Sequence swaps in a helical minibinder modelled against bacterial riboflavin kinase

The most distinctive residue of this site is an arginine, one of three in a glycine-rich loop near the start of riboflavin kinase, the enzyme that phosphorylates riboflavin to make FMN. The binder is a 91-residue helical protein. Every structure and every outcome described here is computed by a prediction model, and none has been tested at the bench.

Target, riboflavin kinase: MQTVTGIITPHRGRGTRLGVPTINLPAPADIPDGVYAGYVQHQSNRYPAAVFVGAAITFGEQDRQIEAHIIDQTITLTGAVTIDLIKCIRPNQRFPNSEQLQQQMQSDIRVIKQCLQELSQNN
Starting binder: MTKEEILERLSEAADEYVEKVLEELGYLPFDMSALLEFVFEALEEILPDDEELADELYDIFYDVYEEAQRKNKFDPEAILKIWLKAVEEKL

Computed backbone of the complex, before any changes:
Amino acid sequence: MQTVTGIITPHRGRGTRLGVPTINLPAPADIPDGVYAGYVQHQSNRYPAAVFVGAAITFGEQDRQIEAHIIDQTITLTGAVTIDLIKCIRPNQRFPNSEQLQQQMQSDIRVIKQCLQELSQNN
Amino acid sequence: MTKEEILERLSEAADEYVEKVLEELGYLPFDMSALLEFVFEALEEILPDDEELADELYDIFYDVYEEAQRKNKFDPEAILKIWLKAVEEKL
Repeated sequence: MQTVTGIITPHRGRGTRLGVPTINLPAPADIPDGVYAGYVQHQSNRYPAAVFVGAAITFGEQDRQIEAHIIDQTITLTGAVTIDLIKCIRPNQRFPNSEQLQQQMQSDIRVIKQCLQELSQNN
Repeated sequence: MTKEEILERLSEAADEYVEKVLEELGYLPFDMSALLEFVFEALEEILPDDEELADELYDIFYDVYEEAQRKNKFDPEAILKIWLKAVEEKL
């Protein structure tokens, strides 16, 4: 298990969404790229998450990032977070189209949920 | 700008963004933060003089984005298509 701590900086927003936080942190060099089963910890709460490590698509951004998606929920977090990378479920893959990407991501969510459920039962 | 011109420019920008994402789908398939930044910047570039409309279109986008997150949908192309259809109806 590896952990990464950082501060979530809100992306710019507008209208009613003036500070839009996403769960992104710079990726340490010693964490391999891939898709991980993990958790996001924030203010004494721990949320099951799909965690992705690799290059990000942003205008002008070229650094490796850790990006976390809290599974089955919409939760807005700001400030300090800790991301637990529990188990790498697969390496990053290239996809020929967005439909195949989405199919793989849905499978990843199922695998991640099973992985985290099995580990919590063994504690 | 006319309603048709606004929709055309937003659609073209979205197509260019999706092409970039498809070139990089092997590394960070859930890069939704890039999508948020893309929409913010596209609205600033295309509607620099109409802050009220830009605000309204961003709020529509964020509602679509939140629904996608709740459903674990990770397809920026699908999200942008839903958004642009709602924009067309708004305009």

That arginine is R17 of the target, and R12 and R14 are its partners. In the starting model the binder meets all three with acids: E37 and E41 pair with R12, D55 with R14, and D63 and E66 with R17. The rest of the site is less charged. Binder loop residues L28, P29 and F30 lie along the target strand around F52 to A56, while F74 sits against the target helix that carries L101, M105 and I109. Each variant below is compared with the current lead, which at first is the starting binder.

The first variant is D55R+E66Q, both swaps in the binder's third helix. Predicted binding is unchanged, so the current lead stays. D55 forms a salt bridge with the target's R14 and a hydrogen bond to the backbone of G15, and E66 forms a salt bridge with R17. In the variant, R55 only approaches R17 and Q66 only approaches T74. Losing two acids beside arginines would be expected to cost something, and the contacts do not explain why it does not.

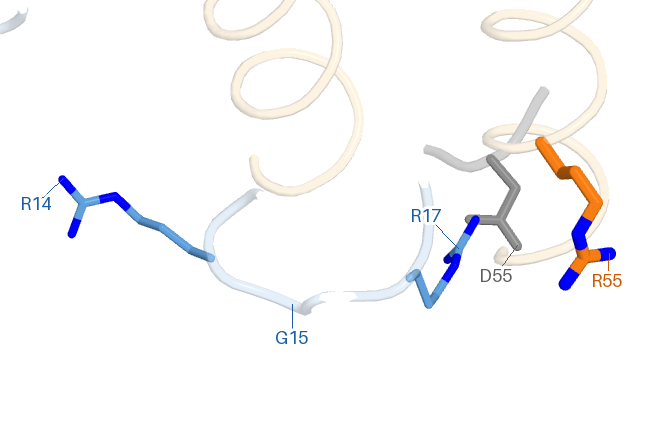
Close-up of D55R, with the old side chain in gray, the new one in orange and target residues R14, G15 and R17 in blue. The close-ups each come from a single predicted structure, whose polar contacts are dashed; only those that persist from model to model count as bonds in the text.

The next variant, F74E+E77S, changes the loop before the fourth helix and the start of that helix. The predicted effect is strongly negative, and both swaps are dropped. In the lead, F74 packs against the target's H69, M105 and I109, its backbone hydrogen-bonds to Q102, and E77 hydrogen-bonds to S98. The model finds no reliable placement for the variant, so its new contacts cannot be read. A charged glutamate probably suits the nonpolar M105 and I109 poorly, but the pair is not separated.

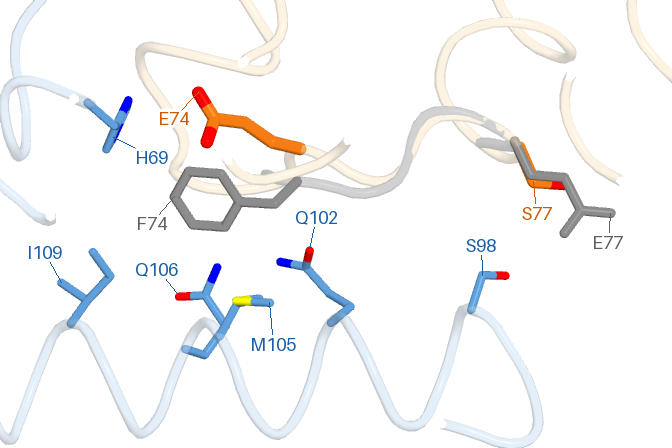
Close-up of F74E and E77S, the variant laid onto the earlier design's pose, with target residues H69, S98, Q102, M105, Q106 and I109.

E66Y returns to the third helix, this time alone. It neither gains nor loses in the prediction, and E66 is kept. The salt bridge from E66 to the target's R17 disappears. In its place Y66 packs against T74 and hydrogen-bonds to it through its backbone, as does the backbone of the binder's R70. The new contacts at T74 may offset the lost charge pairing.

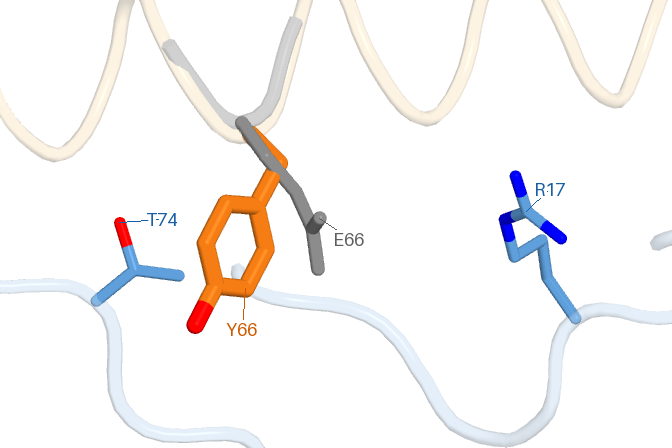
Close-up of E66Y, with target residues R17 and T74.

E23D shortens an acid near the end of the first helix. Predicted affinity is about the same, and the swap is not carried forward. The backbone of E23 hydrogen-bonds to the target's R94, whereas D23 merely lies near it. Small contacts elsewhere also go, including F30 with M105 and S33 with H11. Since the negative charge is retained, the swap is chemically mild, which may be why so little changes.

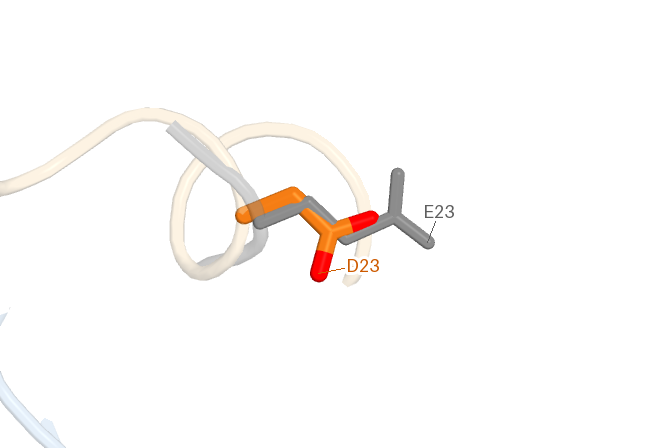
Close-up of E23D, where no target residue is close enough to be drawn.

F40Y+K73F pairs a swap in the second helix with one in the loop before the fourth. Predicted binding is improved, and both swaps enter the current lead. Y40 keeps the contacts F40 has with the target's R12, G13 and R14. K73 makes only slight contact with Q102 and Q106, while F73 packs against Q102. The larger visible change is therefore at 73, where an aromatic ring replaces a charged chain, but the two swaps are not tested apart.

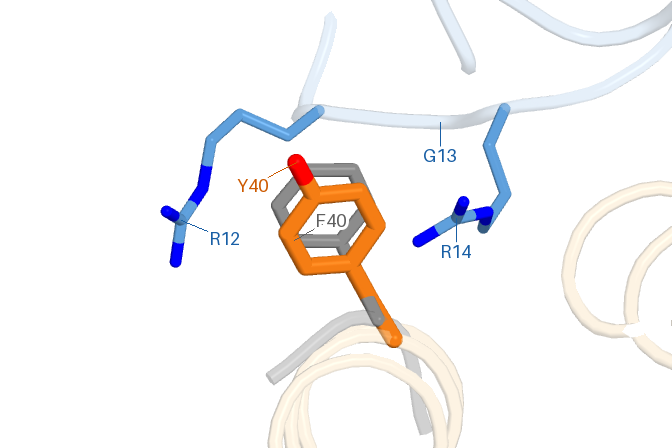
Close-up of F40Y, with target residues R12, G13 and R14.

L22F puts an aromatic ring near the end of the first helix. It comes out ahead in the prediction and becomes part of the lead. L22 touches only the target's N97, but F22 reaches F95, P96, N97, S98 and L101. As this is a single swap, the gain belongs to it, and the likeliest reason is the greater nonpolar surface of phenylalanine. A backbone hydrogen bond from N72 to Q102 is lost along the way.

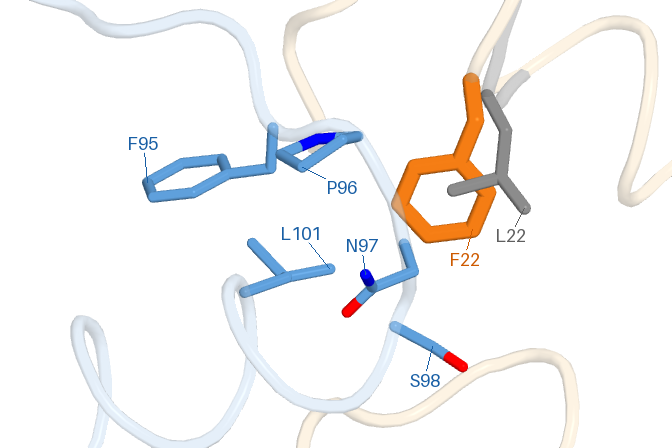
Close-up of L22F, with target residues F95, P96, N97, S98 and L101.

Y65F removes one hydroxyl from the third helix. The predicted effect is positive, and F65 is carried forward. Y65 has no steady contact with the target, while F65 packs against P21 and T22. Nearby, L36 gains contact with the same two residues, and Y62 exchanges V20 for P21. A less polar ring plausibly sits better beside a proline.

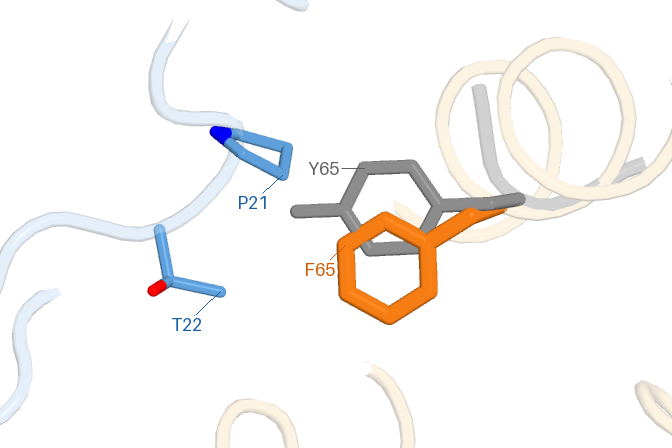
Close-up of Y65F, with target residues P21 and T22.

L25A+Y62W+E66N+N72Y spreads four swaps over two loops and the third helix. Predicted binding is sharply reduced, and all four are dropped. A25 loses the packing of L25 on the target's I57 and its backbone hydrogen bond to R94. W62 still packs on R17 but trades P21 for G19 and V20. N66 has no steady contact, losing the salt bridge to R17 and the contacts with T74. Y72 keeps hydrogen bonds to D72 but not the one N72 makes to H69. Several losses coincide, so no single swap can be blamed.

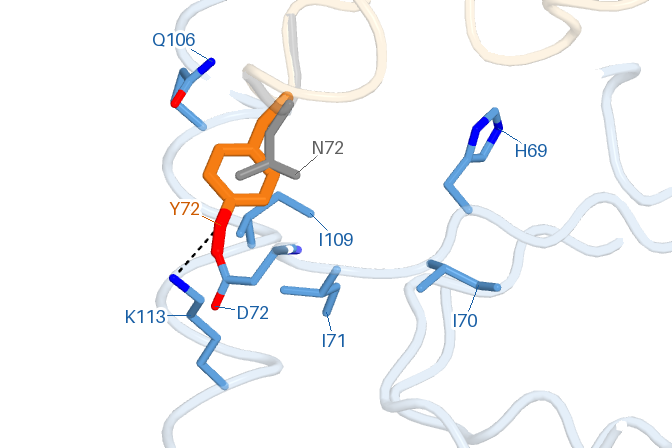
Close-up of N72Y, with target residues H69, I70, I71, D72, Q106, I109 and K113.

Y27Q alters the loop after the first helix. The prediction shows no real difference, and Y27 stays. Y27 packs on the target's L101, whereas Q27 packs on N92 and hydrogen-bonds to it through its backbone. The binder's L28 takes up contacts with G54, A55 and A56 as F30 gives them up. This exchange between neighbors may leave the balance roughly even.

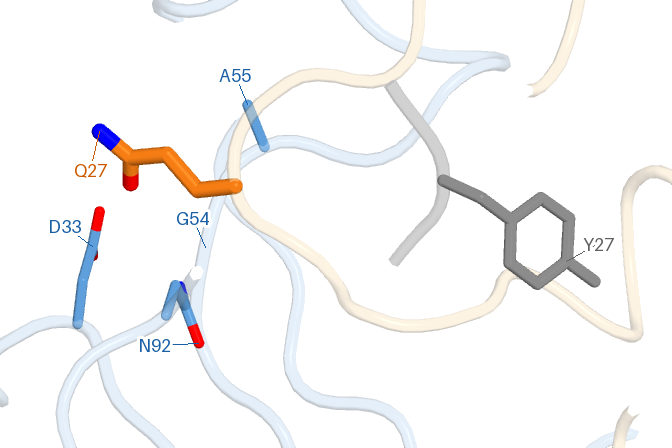
Close-up of Y27Q, the old binder laid onto the new pose, with target residues D33, G54, A55 and N92.

V21A+E24M+A34M+F74M combines two swaps in the first helix, one in the second and one in the loop before the fourth. It falls far behind in the prediction, and none is kept. A21, M24 and M34 all pack on the target's I57, and M34 also on T58, although E24 gives up a backbone hydrogen bond to R94. M74 holds on to H69 but loses M105, I109 and the backbone hydrogen bond to Q102. The extra contact at I57 evidently does not compensate, though which swap does the harm is unresolved.

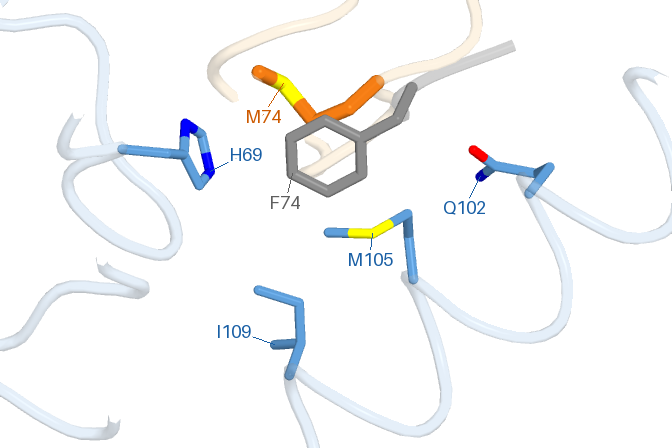
Close-up of F74M, with target residues H69, Q102, M105 and I109.

P29M+D31S+E66L+Q69R joins two loop swaps to two in the third helix. Predicted affinity is higher, and all four enter the current lead. M29 packs along F52, V53, G54, A56 and Q65 of the target and forms a backbone-to-backbone hydrogen bond with A55, where P29 touches only F52 and M105. S31 hydrogen-bonds to E67, which D31 only approaches; replacing an acid beside an acid plausibly eases repulsion. L66 gives up the salt bridge to R17 but still packs on T74, and R69 hydrogen-bonds to the backbones of P21 and I75. The credit is shared.

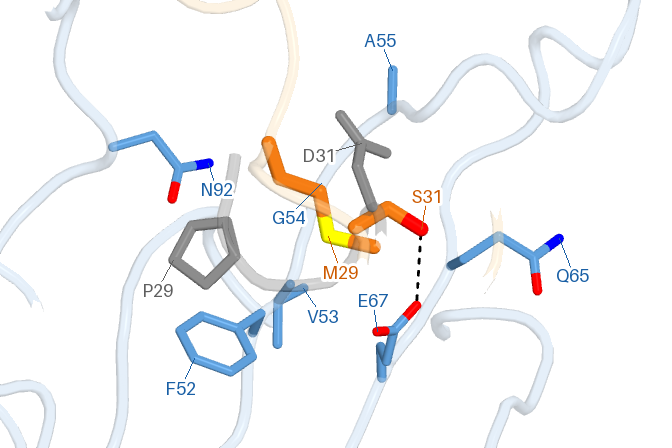
Close-up of P29M and D31S, the old binder laid onto the new pose, with target residues F52, V53, G54, A55, Q65, E67 and N92.

L66F enlarges the side chain just placed in the third helix. Predicted binding holds level, and L66 is retained. F66 keeps the target's T74 and adds P21, while Y62 loses a hydrogen bond to the backbone of L18 and R69 loses its packing on H69. Those losses may cancel what the larger ring adds.

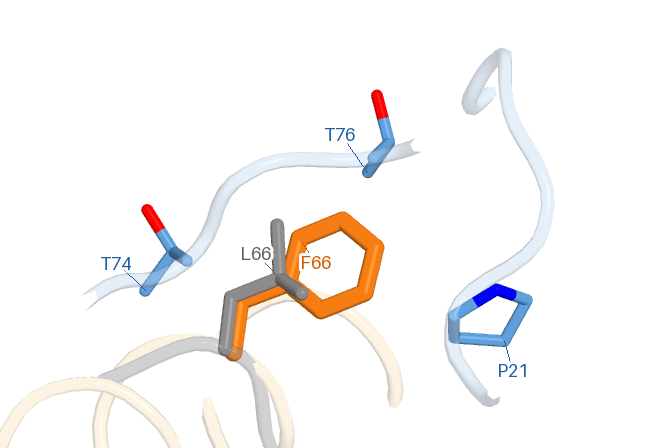
Close-up of L66F, with target residues P21, T74 and T76.

F22Y+M32I touches the first and second helices. It is predicted to impair binding severely, and the lead is left as it was. F22 packs on the target's F95, N97, S98 and L101, but Y22 has only marginal contact with this stretch. I32 packs on E67 in place of a backbone hydrogen bond to it, and L28 loses A55, A56 and I57. The added hydroxyl may fit this part of the site poorly, though the effect of M32I is not separated.

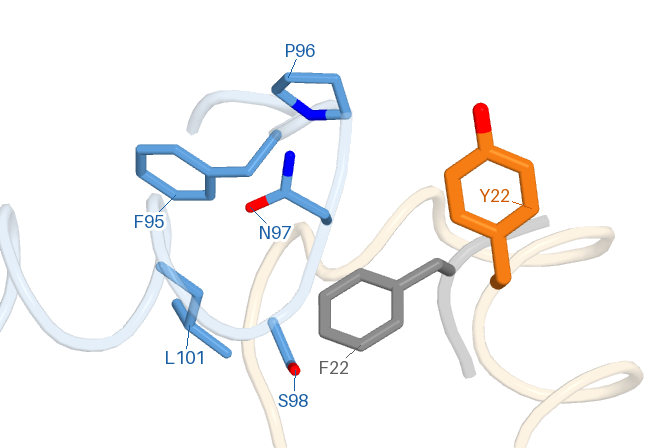
Close-up of F22Y, with target residues F95, P96, N97, S98 and L101.

N72I replaces a polar loop residue with a greasy one. Predicted affinity is much lower, and N72 stays. Its side chain hydrogen-bonds to the target's H69 and to both the side chain and backbone of D72. I72 retains the packing on I109 and the backbone hydrogen bond to Q102, but none of those side-chain bonds. Isoleucine's side chain cannot form hydrogen bonds, which is the probable reason for the drop.

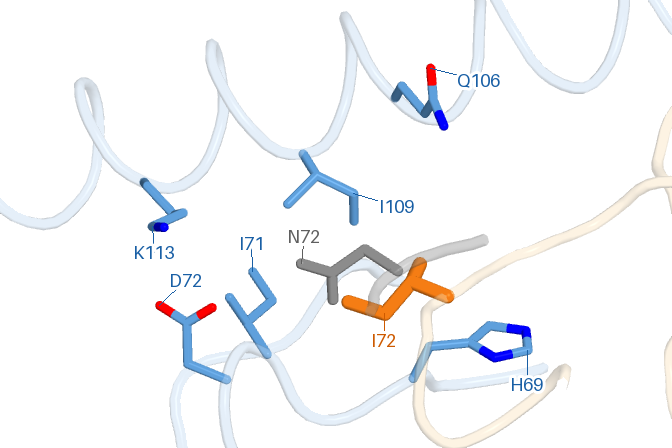
Close-up of N72I, with target residues H69, I71, D72, Q106, I109 and K113.

P76I sits at the start of the fourth helix. It is predicted to improve binding, and I76 joins the lead. P76 packs on the target's L101, while I76 instead hydrogen-bonds to S98 through its backbone. Proline is more limited than isoleucine in backbone hydrogen bonding, which may account for the gain. Further away, Y27 now packs on and hydrogen-bonds to Q62, and the backbone of L25 bonds to R94.

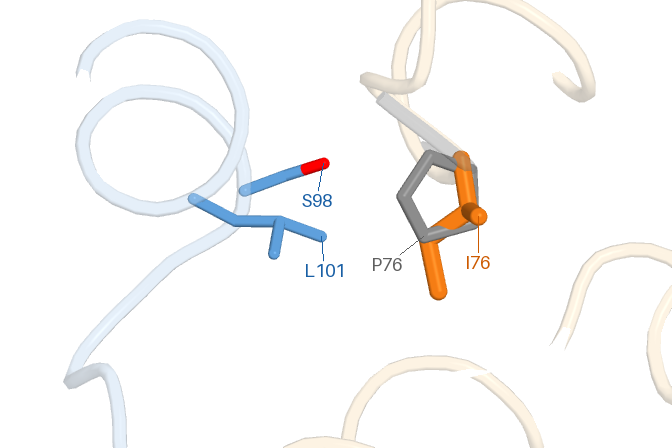
Close-up of P76I, with target residues S98 and L101.

L28I reshapes a nonpolar side chain in the loop after the first helix. The predicted effect is neutral, and L28 remains. I28 keeps the target's A55 and I57 and exchanges Q62 for A56, while Y27 loses Q62 and L25 its backbone bond to R94. The two side chains are alike in size and polarity, so a small effect is unsurprising.

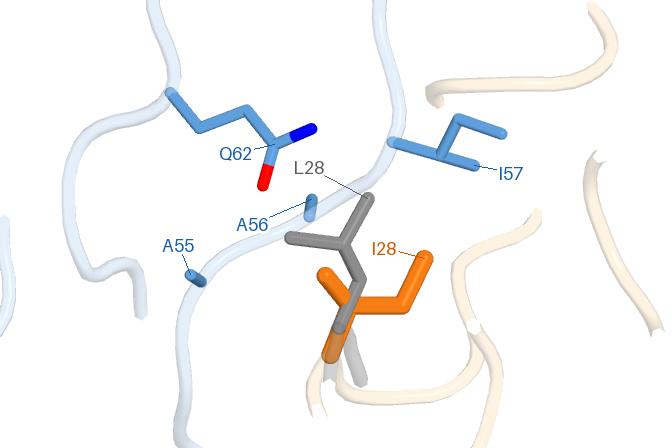
Close-up of L28I, with target residues A55, A56, I57 and Q62.

The best design overall is therefore the lead that P76I completes. It carries L22F, P29M, D31S, F40Y, Y65F, E66L, Q69R, K73F and P76I, and its predicted affinity is far higher than that of the starting binder.

Final binder: MTKEEILERLSEAADEYVEKVFEELGYLMFSMSALLEFVYEALEEILPDDEELADELYDIFYDVFLEARRKNFFDIEAILKIWLKAVEEKL

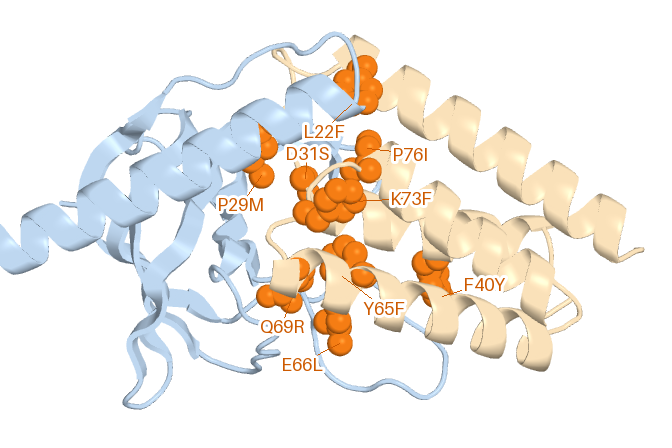
The whole final complex, with the target in pale blue, the binder in pale orange and the side chains that differ from the start as orange spheres.

The predictions favor a binder that matches each part of this target with a different chemistry. Toward F95 to L101, position 22 wants a nonpolar aromatic: phenylalanine beats leucine on its own, while tyrosine fails in company with M32I. Beside P21 and T22, phenylalanine at 65 is preferred to tyrosine. Position 72 needs a side chain that can hydrogen-bond to H69 and D72, and asparagine is the best tried. Phenylalanine at 74 looks important against H69, M105 and I109, since glutamate and methionine both appear only in failing variants, though never alone. At 76, isoleucine is favored over proline.

Other lessons are looser. Phenylalanine at 73, and methionine, serine and arginine at 29, 31 and 69, arrive in successful groups without separate proof. Position 66 is tolerant: its salt bridge to R17 can be lost without a predicted penalty. Acids at 37, 41, 44, 59 and 63 still pair with R12, R14 and R17 in the final model and are sensible to keep, although none of them is tested. What to avoid is a greasy side chain at 72, a charge at 74, and the assumption that added contacts, such as those on I57, must raise predicted affinity.